# Designing a minibinder for a Pseudomonas imine deaminase

Let's begin with a tryptophan. It sits on a helix near the N-terminus of our target, a reactive intermediate/imine deaminase from Pseudomonas, and offers both a broad aromatic face and a hydrogen-bond donor. Our binder has 86 residues. Every structure and binding effect we will discuss is computed, and none is measured.

Here is the target: MKKSTWVLSLCASLTAFAAVADSHQPVEILNFSQNDTYPFSSAARVGNLLFMSGQLGVVPGQNGLVPGGIEAETRQVMANIKRTTEASGFQMNNIVKCTAFLADMAEFAAFNAQYRTAFSKPFPARSTVAVKGLALDARVEVECIAAR

And here is the starting binder: SNVDRIYLVGRIKVEIRDVQYSMERVRMAMRGQKAEYRRLKKLMDDPEEEKEMREFANGIMRLLKALLRLLEKKERALRAALRAAQ

Structure prediction before any mutation:
């Protein structure tokens, strides 16, 4: 048997096992909340993808929104996204898509001013919409997806 | 704070799961190497070529075993950090 034949065979068997392992990417539900009575988790990790719950401007473990309206709430929202992203084994520069839900589109510019401080260029893709209402009468909610 | 501890514990658990997934991939590669070596050995009829193939396969296996030991060491360190954080 030619040396090249069995060398290629032994090397190819390593590749075949890697391909099979990748086809069964683990799925993991992640929850970092102190209160586990909520019917949602912090994130779902599917292989190299991270799907995060929407965040409100609430300090983890405290009741109610941070005072200060859209600017303060957006800063807290982005801090909460950062905590969840990093605890999930990702970095903020892995975020590829966010969706922003605003109580009032008139606050779009104030939202943008705070939102942009959470990222370096290039920014993730984004949708921004106005909604009839948000939990706790929040001014903003943001949900993001990360990939690496 | 208590919130910071919860996020740290969560991150360590994620890192443990990642290491365990990597270890299983290495174990799968090791099993595949053993199976392929045995298949090829049955087709060999030249003792010198069989010796070269065995040495090559043993080299691959030594690298995989070394990687597995490093991952096991990392898992032990992470489990110790988890106990300390809880």
């Amino acid at each position: 048997m030619k040396k090249s034949t069995w060398v290629l065979s032994l090397c190819a068997s390593l590749t075949a096992f890697a391909a099979v392992a990748d086809s069964h990417q683990p799925v993991e539900i992640l929850n970092f909340s102190q209160n586990d009575t909520y019917p949602f988790s912090s994130a779902a990790r599917v292989g190299n993808l991270l799907f995060m719950s929407g965040q409100l401007g609430v300090v983890p473990g405290q009741n109610g929104l941070v005072p200060g309206g859209i600017e303060a709430e957006t800063r807290q929202v982005m801090a909460n996204i950062k905590r969840t992203t990093e605890a999930s084994g990702f970095q903020m520069n892995n975020i590829v898509k966010c969706t922003a839900f605003l109580a009032d589109m008139a606050e779009f510019a104030a939202f943008n001013a705070q939102y942009r401080t959470a990222f370096s260029k290039p920014f993730p893709a984004r949708s921004t919409v106005a909604v009839k209402g948000l939990a706790l009468d929040a001014r903003v909610e943001v949900e993001c997806i990360a990939a690496r | 704070s208590n919130v910071d501890r919860i996020y740290l514990v969560g991150r360590i658990k994620v890192e443990i799961r990642d290491v365990q997934y990597s270890m299983e991939r290495v174990r799968m590669a090791m099993r595949g190497q053993k199976a392929e070596y045995r298949r090829l050995k049955k087709l060999m009829d030249d003792p010198e070529e069989e010796k070269e193939m065995r040495e090559f396969a043993n080299g691959i296996m030594r690298l995989l075993k070394a990687l597995l030991r490093l991952l096991e060491k990392k898992e032990r360190a992470l489990r110790a950090a988890l106990r300390a954080a809880q």

That tryptophan is target W6, and the binder's two helices meet around it. The first helix also runs along the target's N-terminal helix to a region that includes target F32, R45 and R83. Each mutant is compared with the parent sequence, meaning the best design up to that point.

## 1. Y7E

Y7E is expected to weaken the complex greatly, and no reliable binding pose emerges. In the parent, binder Y7, on the first helix, rests against target F32, R83 and A87. Glutamate might seem a natural partner for that arginine, but it probably cannot replace the ring's broad nonpolar surface. We keep the tyrosine.

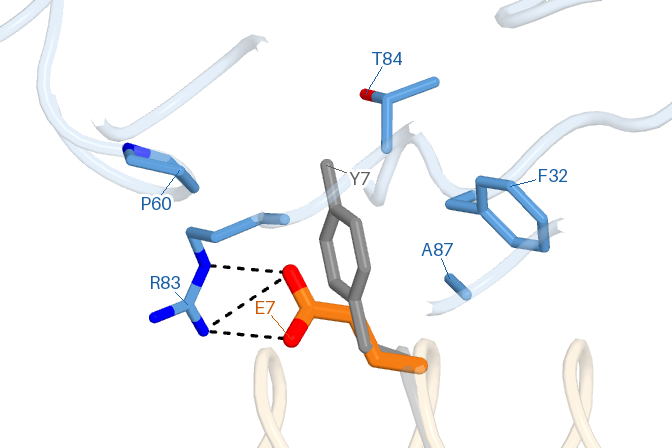
Y7E near target F32, R83 and A87, with the old side chain gray, the new one orange and the target's residues blue. The close-ups each come from a single predicted structure, whose polar contacts are dashed; the text follows the consensus of the predictions, so the two can differ.

## 2. Y7I/R17N

When Y7I/R17N is modeled, the complex is severely destabilized, again without a dependable pose. Isoleucine is hydrophobic, but shorter than tyrosine and not flat. Asparagine, meanwhile, lacks the charge behind binder R17's salt bridge to target E28. Either loss could be responsible, and we carry neither substitution forward.

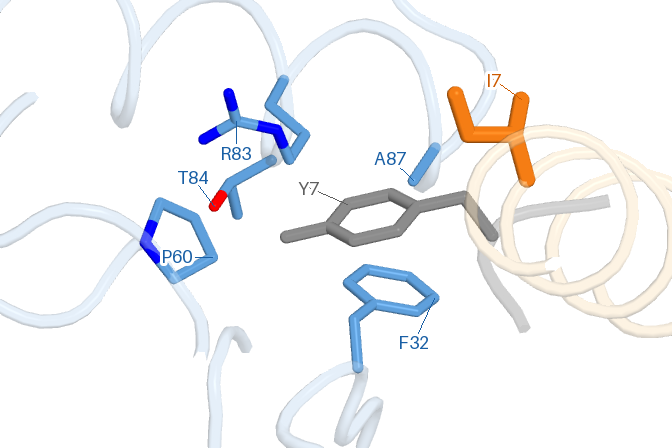
Y7I beside target F32, R83 and A87.

## 3. L43H

In the predictions, L43H appears to be neutral. Binder L43, at the end of the first helix, leans on target M1, whereas histidine only grazes it. Elsewhere, binder A29 settles against target F17. The M1 contact may be peripheral enough to spare, but with no gain, the parent stays.

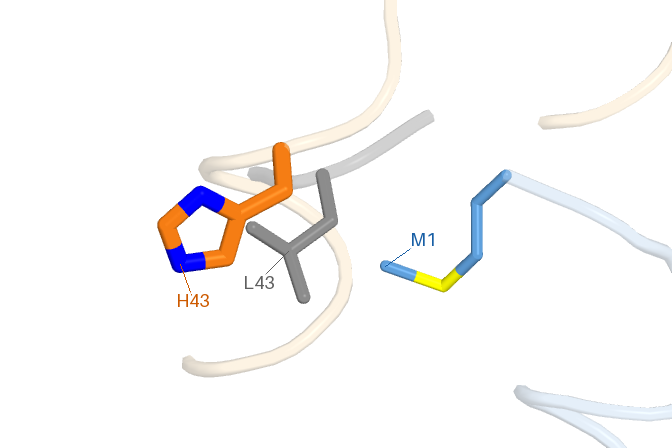
L43H beside target M1.

## 4. V14I/E36I/Y37H/E49D

V14I/E36I/Y37H/E49D is expected to weaken the complex, and its pose is uncertain. In the parent, binder V14 touches target L30, and binder Y37 just brushes target L10. Binder E36 hydrogen-bonds to target S9, and binder E49 to target W6 and the backbone of K3. Isoleucine cannot make E36's bond, and aspartate may fall short of E49's partners. We cannot separate these effects, and the parent stands.

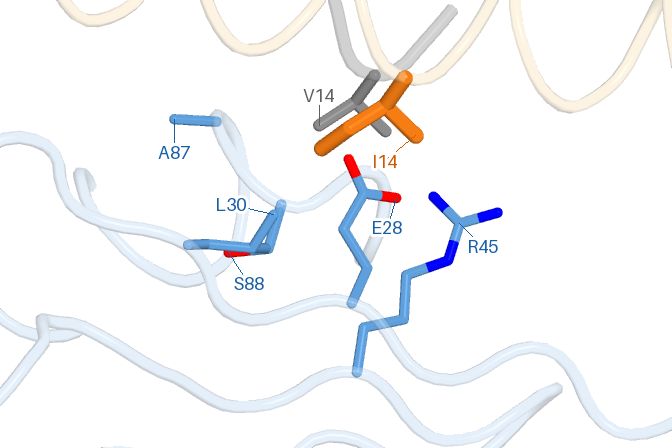
V14I among target E28, L30, R45 and S88.

## 5. M44F/E49D

When M44F/E49D is modeled, the complex is essentially unaffected. In the binder's connecting loop, phenylalanine preserves methionine's contacts with target M1 and W6. Aspartate, one carbon shorter than glutamate, loses the hydrogen bonds to target K3 and W6. Perhaps those bonds matter little, or perhaps the phenylalanine compensates. Neither substitution is kept.

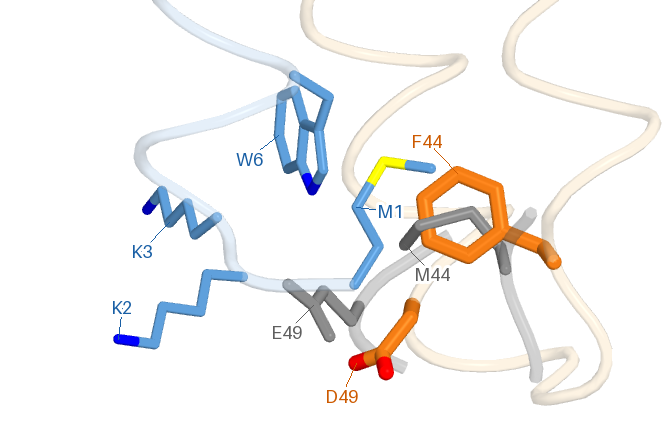
M44F/E49D near target M1, K3 and W6.

## 6. M53F

Computationally, M53F appears to make little difference. On the binder's second helix, the new ring keeps methionine's contact with target W6 and also reaches target L10. However, binder M44 lets go of target M1, and binder F56 of target C11. The gain and losses may cancel, so we stay with methionine.

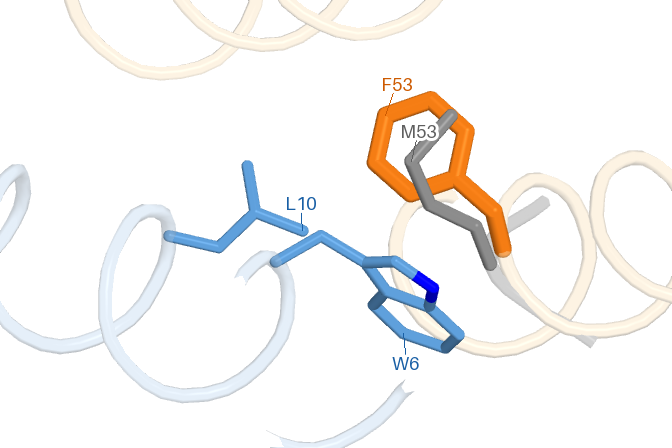
M53F beside target W6 and L10.

## 7. A29M

A29M is expected to strengthen the complex. Binder A29, midway along the first helix, only skims target L14 and F17. Methionine reaches far enough to nestle against target L14 and A18, and binder V3 also picks up target Q34. A flexible, nonpolar side chain plausibly fills space that alanine leaves empty. This mutant becomes the parent sequence.

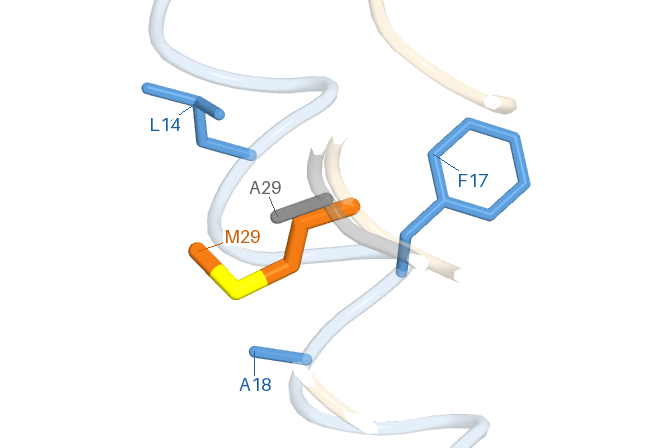
A29M beside target L14, F17 and A18.

## 8. G10A/M29A

When G10A/M29A is modeled, the complex is strongly destabilized and has no trustworthy pose. M29A gives back the contacts we just gained, but it merely restores the starting residue, and the starting design does dock. That points to G10A. Binder G10 lies close to target F32 and A87, where even a methyl group may be too much. The parent is unchanged.

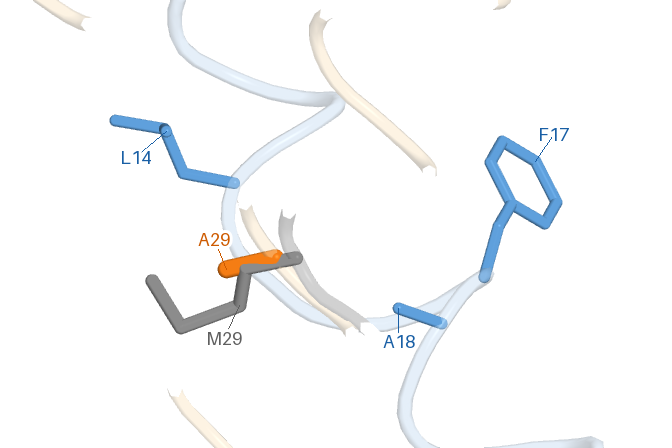
M29A beside target L14, F17 and A18.

## 9. L40F/M53I

In the model, L40F/M53I appears to compromise binding badly. Binder L40 sits among target M1, W6, S9 and L10, and phenylalanine loses L10. Isoleucine at binder position 53 still touches target W6, but binder E49 loses both its hydrogen bond and its packing with that ring. The new shapes may disturb the fit around the tryptophan, though we cannot say which does more harm. Both are discarded.

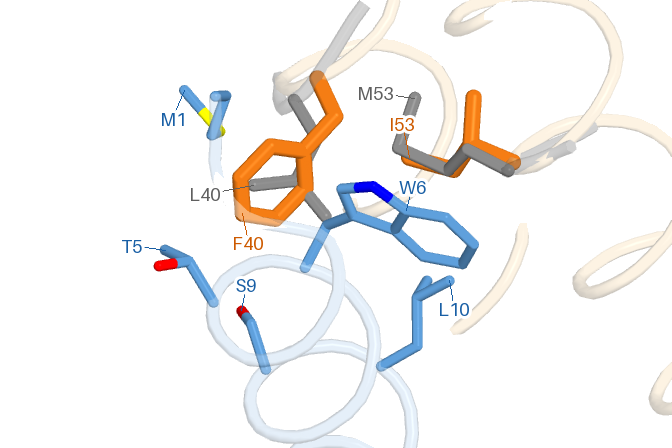
L40F/M53I around target M1, W6, S9 and L10.

## 10. V14K/L40W/E52L/F56V

V14K/L40W/E52L/F56V is expected to weaken the complex sharply, leaving no credible pose. Binder L40, E52 and F56 all border target W6 in the parent, so this mutant adds bulk on one side of the ring and trims it on another. It also puts a positive charge where binder V14 meets target L30 and S88, close to target R45. With so many possible causes, we simply return to the parent.

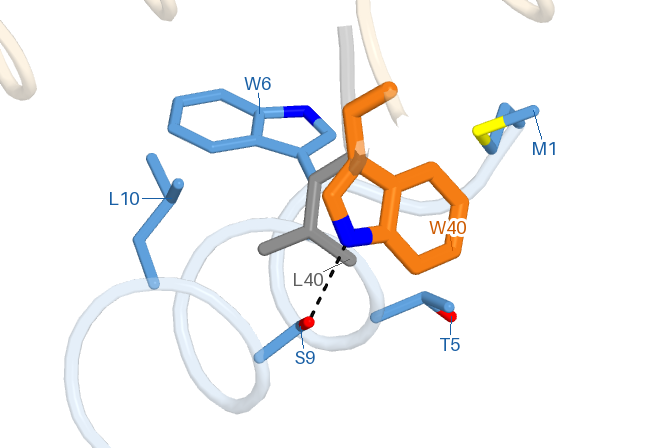
L40W near target M1, W6, S9 and L10.

## 11. I6F/R17L/M29A/R39K

When I6F/R17L/M29A/R39K is modeled, the complex is greatly destabilized and cannot be placed with confidence. Binder I6 fits against target F32 and Q34, where phenylalanine might crowd. R17L removes the charge that pairs with target E28, M29A shortens the reach toward target L14 and A18, and R39K alters a hydrogen-bond donor to target S9. No single substitution can be blamed, and none is kept.

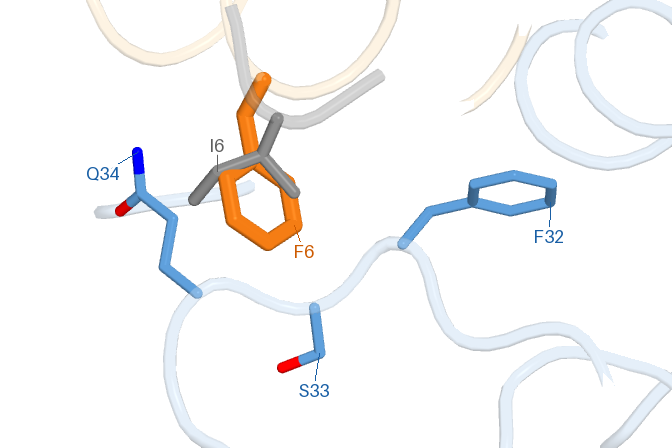
I6F beside target F32, S33 and Q34.

## 12. Y7L/F56W

The calculations suggest that Y7L/F56W severely compromises binding, with no convincing pose. Leucine removes the ring that meets target F32, R83 and A87. Tryptophan enlarges the binder side chain lying against target W6, L10 and C11, and could crowd them. Still, every mutant lacking binder Y7 has fared very poorly, which suggests that its ring matters. We keep the parent.

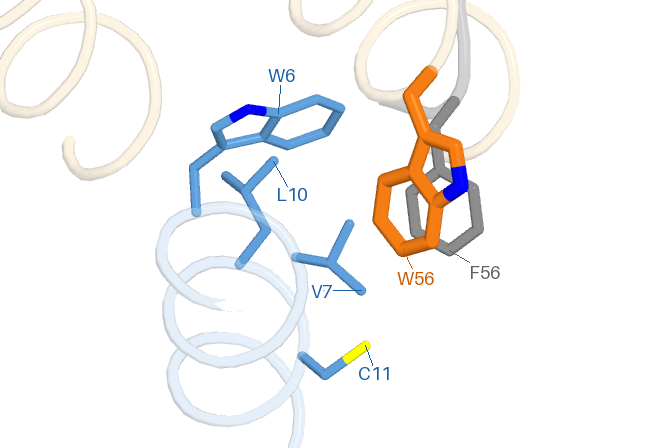
F56W beside target W6, V7, L10 and C11.

## 13. R11K/R39H

R11K/R39H is expected to leave the complex about as it was. Lysine retains binder R11's contact with target A87 but loses its hydrogen bond to the backbone of target E86. Histidine gives up the bond to target S9. Meanwhile, binder R25 gains contact with target A18, and binder E49 with target K3. The lost bonds may be worth little, or the new contacts may offset them. The parent stays.

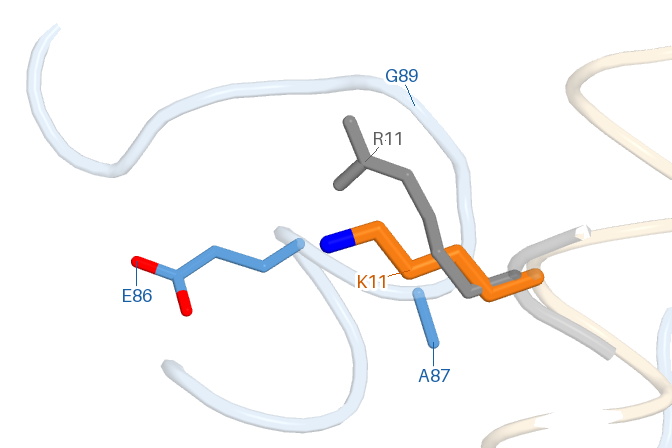
R11K near target E86, A87 and G89.

## 14. N2T/V14M/Q33F/I60V

When N2T/V14M/Q33F/I60V is modeled, the complex is stabilized. Methionine at binder position 14 keeps target L30 and S88 and extends to R45. At binder position 33, phenylalanine trades glutamine's hydrogen bonds, to target S13 and the L10 backbone, for nonpolar contact with L10, while still covering L14.

Binder T2, like the asparagine before it, hardly meets target Q34, and binder V60 draws back from target L14. Elsewhere, binder M53 reaches target L10, and binder R39 loses its bond to target S9. Better hydrophobic coverage is a plausible explanation, but the credit belongs to the set. All four substitutions enter the parent sequence.

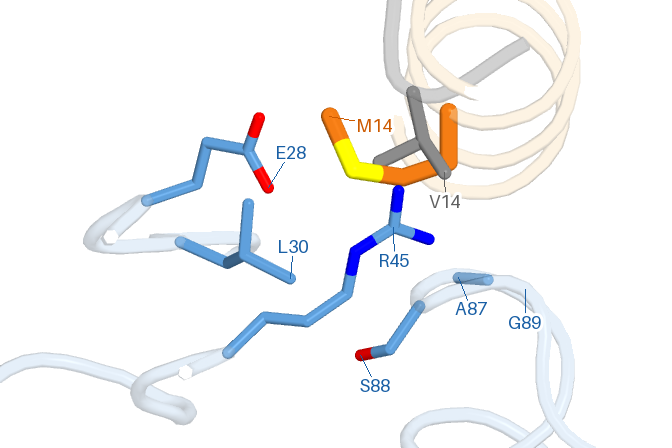
V14M among target L30, R45 and S88.

## 15. V26T/R31A

In the predictions, V26T/R31A appears to boost binding. Both positions are on the binder's first helix, and neither makes lasting contact with the target, before or after. Nearby, binder M28 gains contact with target V20. The effect may be indirect, and the contacts do not really explain it. This mutant becomes the parent.

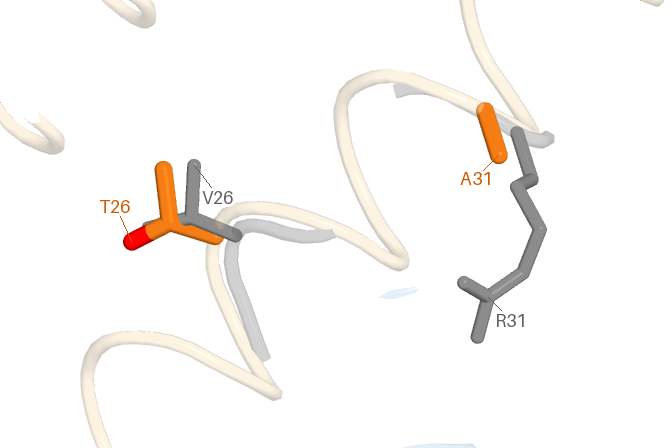
V26T/R31A, with no target residue close enough to be drawn.

## 16. R25A/F33W

R25A/F33W is expected to weaken the complex considerably. Binder R25 lies along target A18, A21 and D22, forming a salt bridge with the aspartate. Alanine retains only a glancing contact with A21. Tryptophan at binder position 33 still covers target L10 and L14, though binder M53 loses L10 and binder R39 regains its bond to target S9. Losing the arginine is the more visible change, but the larger ring may contribute. We keep neither.

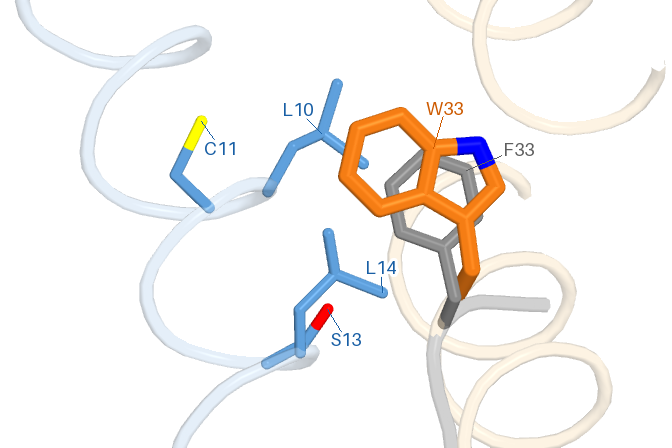
F33W beside target L10, S13 and L14.

## 17. R25Y

When R25Y is modeled, the complex is destabilized. Tyrosine preserves the contacts with target A18 and A21 but cannot form the salt bridge to target D22. Binder M28 also shifts from target V20 to F17, and binder M29 loses target A18. Together with the previous mutant, this suggests that the position benefits from charge as well as length. The arginine stays.

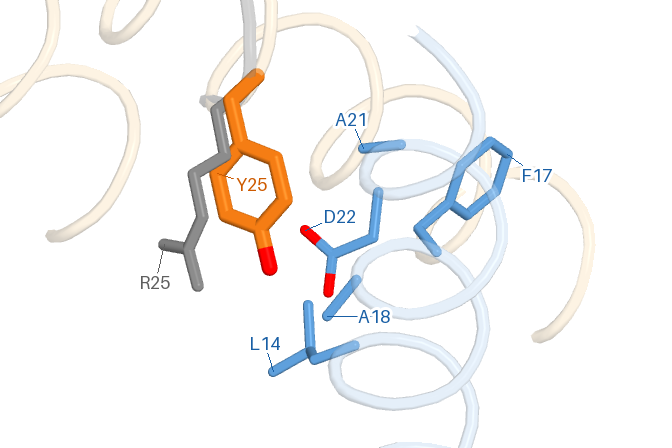
R25Y beside target A18, A21 and D22.

## What this target wants from a binder

The best design is mutant 15, which carries N2T/V14M/V26T/A29M/R31A/Q33F/I60V. It is predicted to bind far better than the starting design, and its interface is modeled with confidence.

Here is its sequence: STVDRIYLVGRIKMEIRDVQYSMERTRMMMAGFKAEYRRLKKLMDDPEEEKEMREFANGVMRLLKALLRLLEKKERALRAALRAAQ

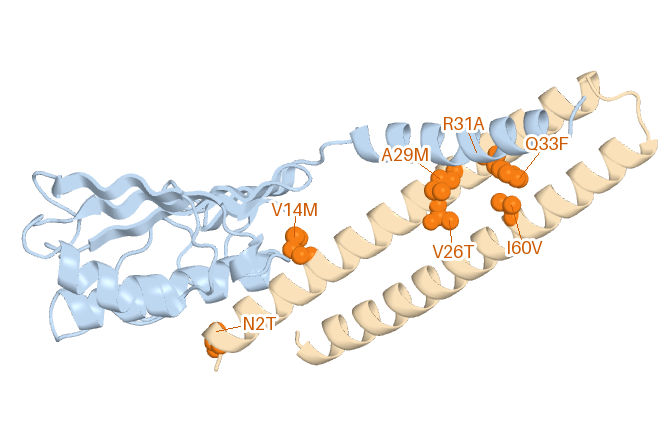
The whole final complex, with the target pale blue, the binder pale orange and the side chains that differ from the start as orange spheres.

So what do the predictions favor? Along the target's N-terminal helix, they favor well-fitted hydrophobic side chains. Binder L40, M44, M53 and F56 surround target W6, binder F33 covers target L10 and L14, and binder M29 reaches target L14 and A18. Methionine at 29 is the one gain traced to a single substitution. At the other end of the site, they favor tyrosine at binder position 7 against target F32 and R83, glycine at 10, and methionine at 14 against target L30, though that methionine arrived in a group.

They also favor complementary charges, most clearly binder R25 opposite target D22. Binder R17 pairs with target E28, and both mutants lacking it fare badly, though each has other substitutions. Binder D4 pairs with target R83, and binder D18 with target R45 and R148, but neither aspartate is tested. The contacts of binder L43, and the side-chain hydrogen bonds of binder R11, R39 and E49, look more negotiable.

Finally, the predictions argue against removing the ring at binder position 7, adding a side chain at 10, or losing the positive charge at 25. They also suggest caution with bulkier aromatics at 40 and 56 and with tryptophan at 33, although these appear only alongside other substitutions.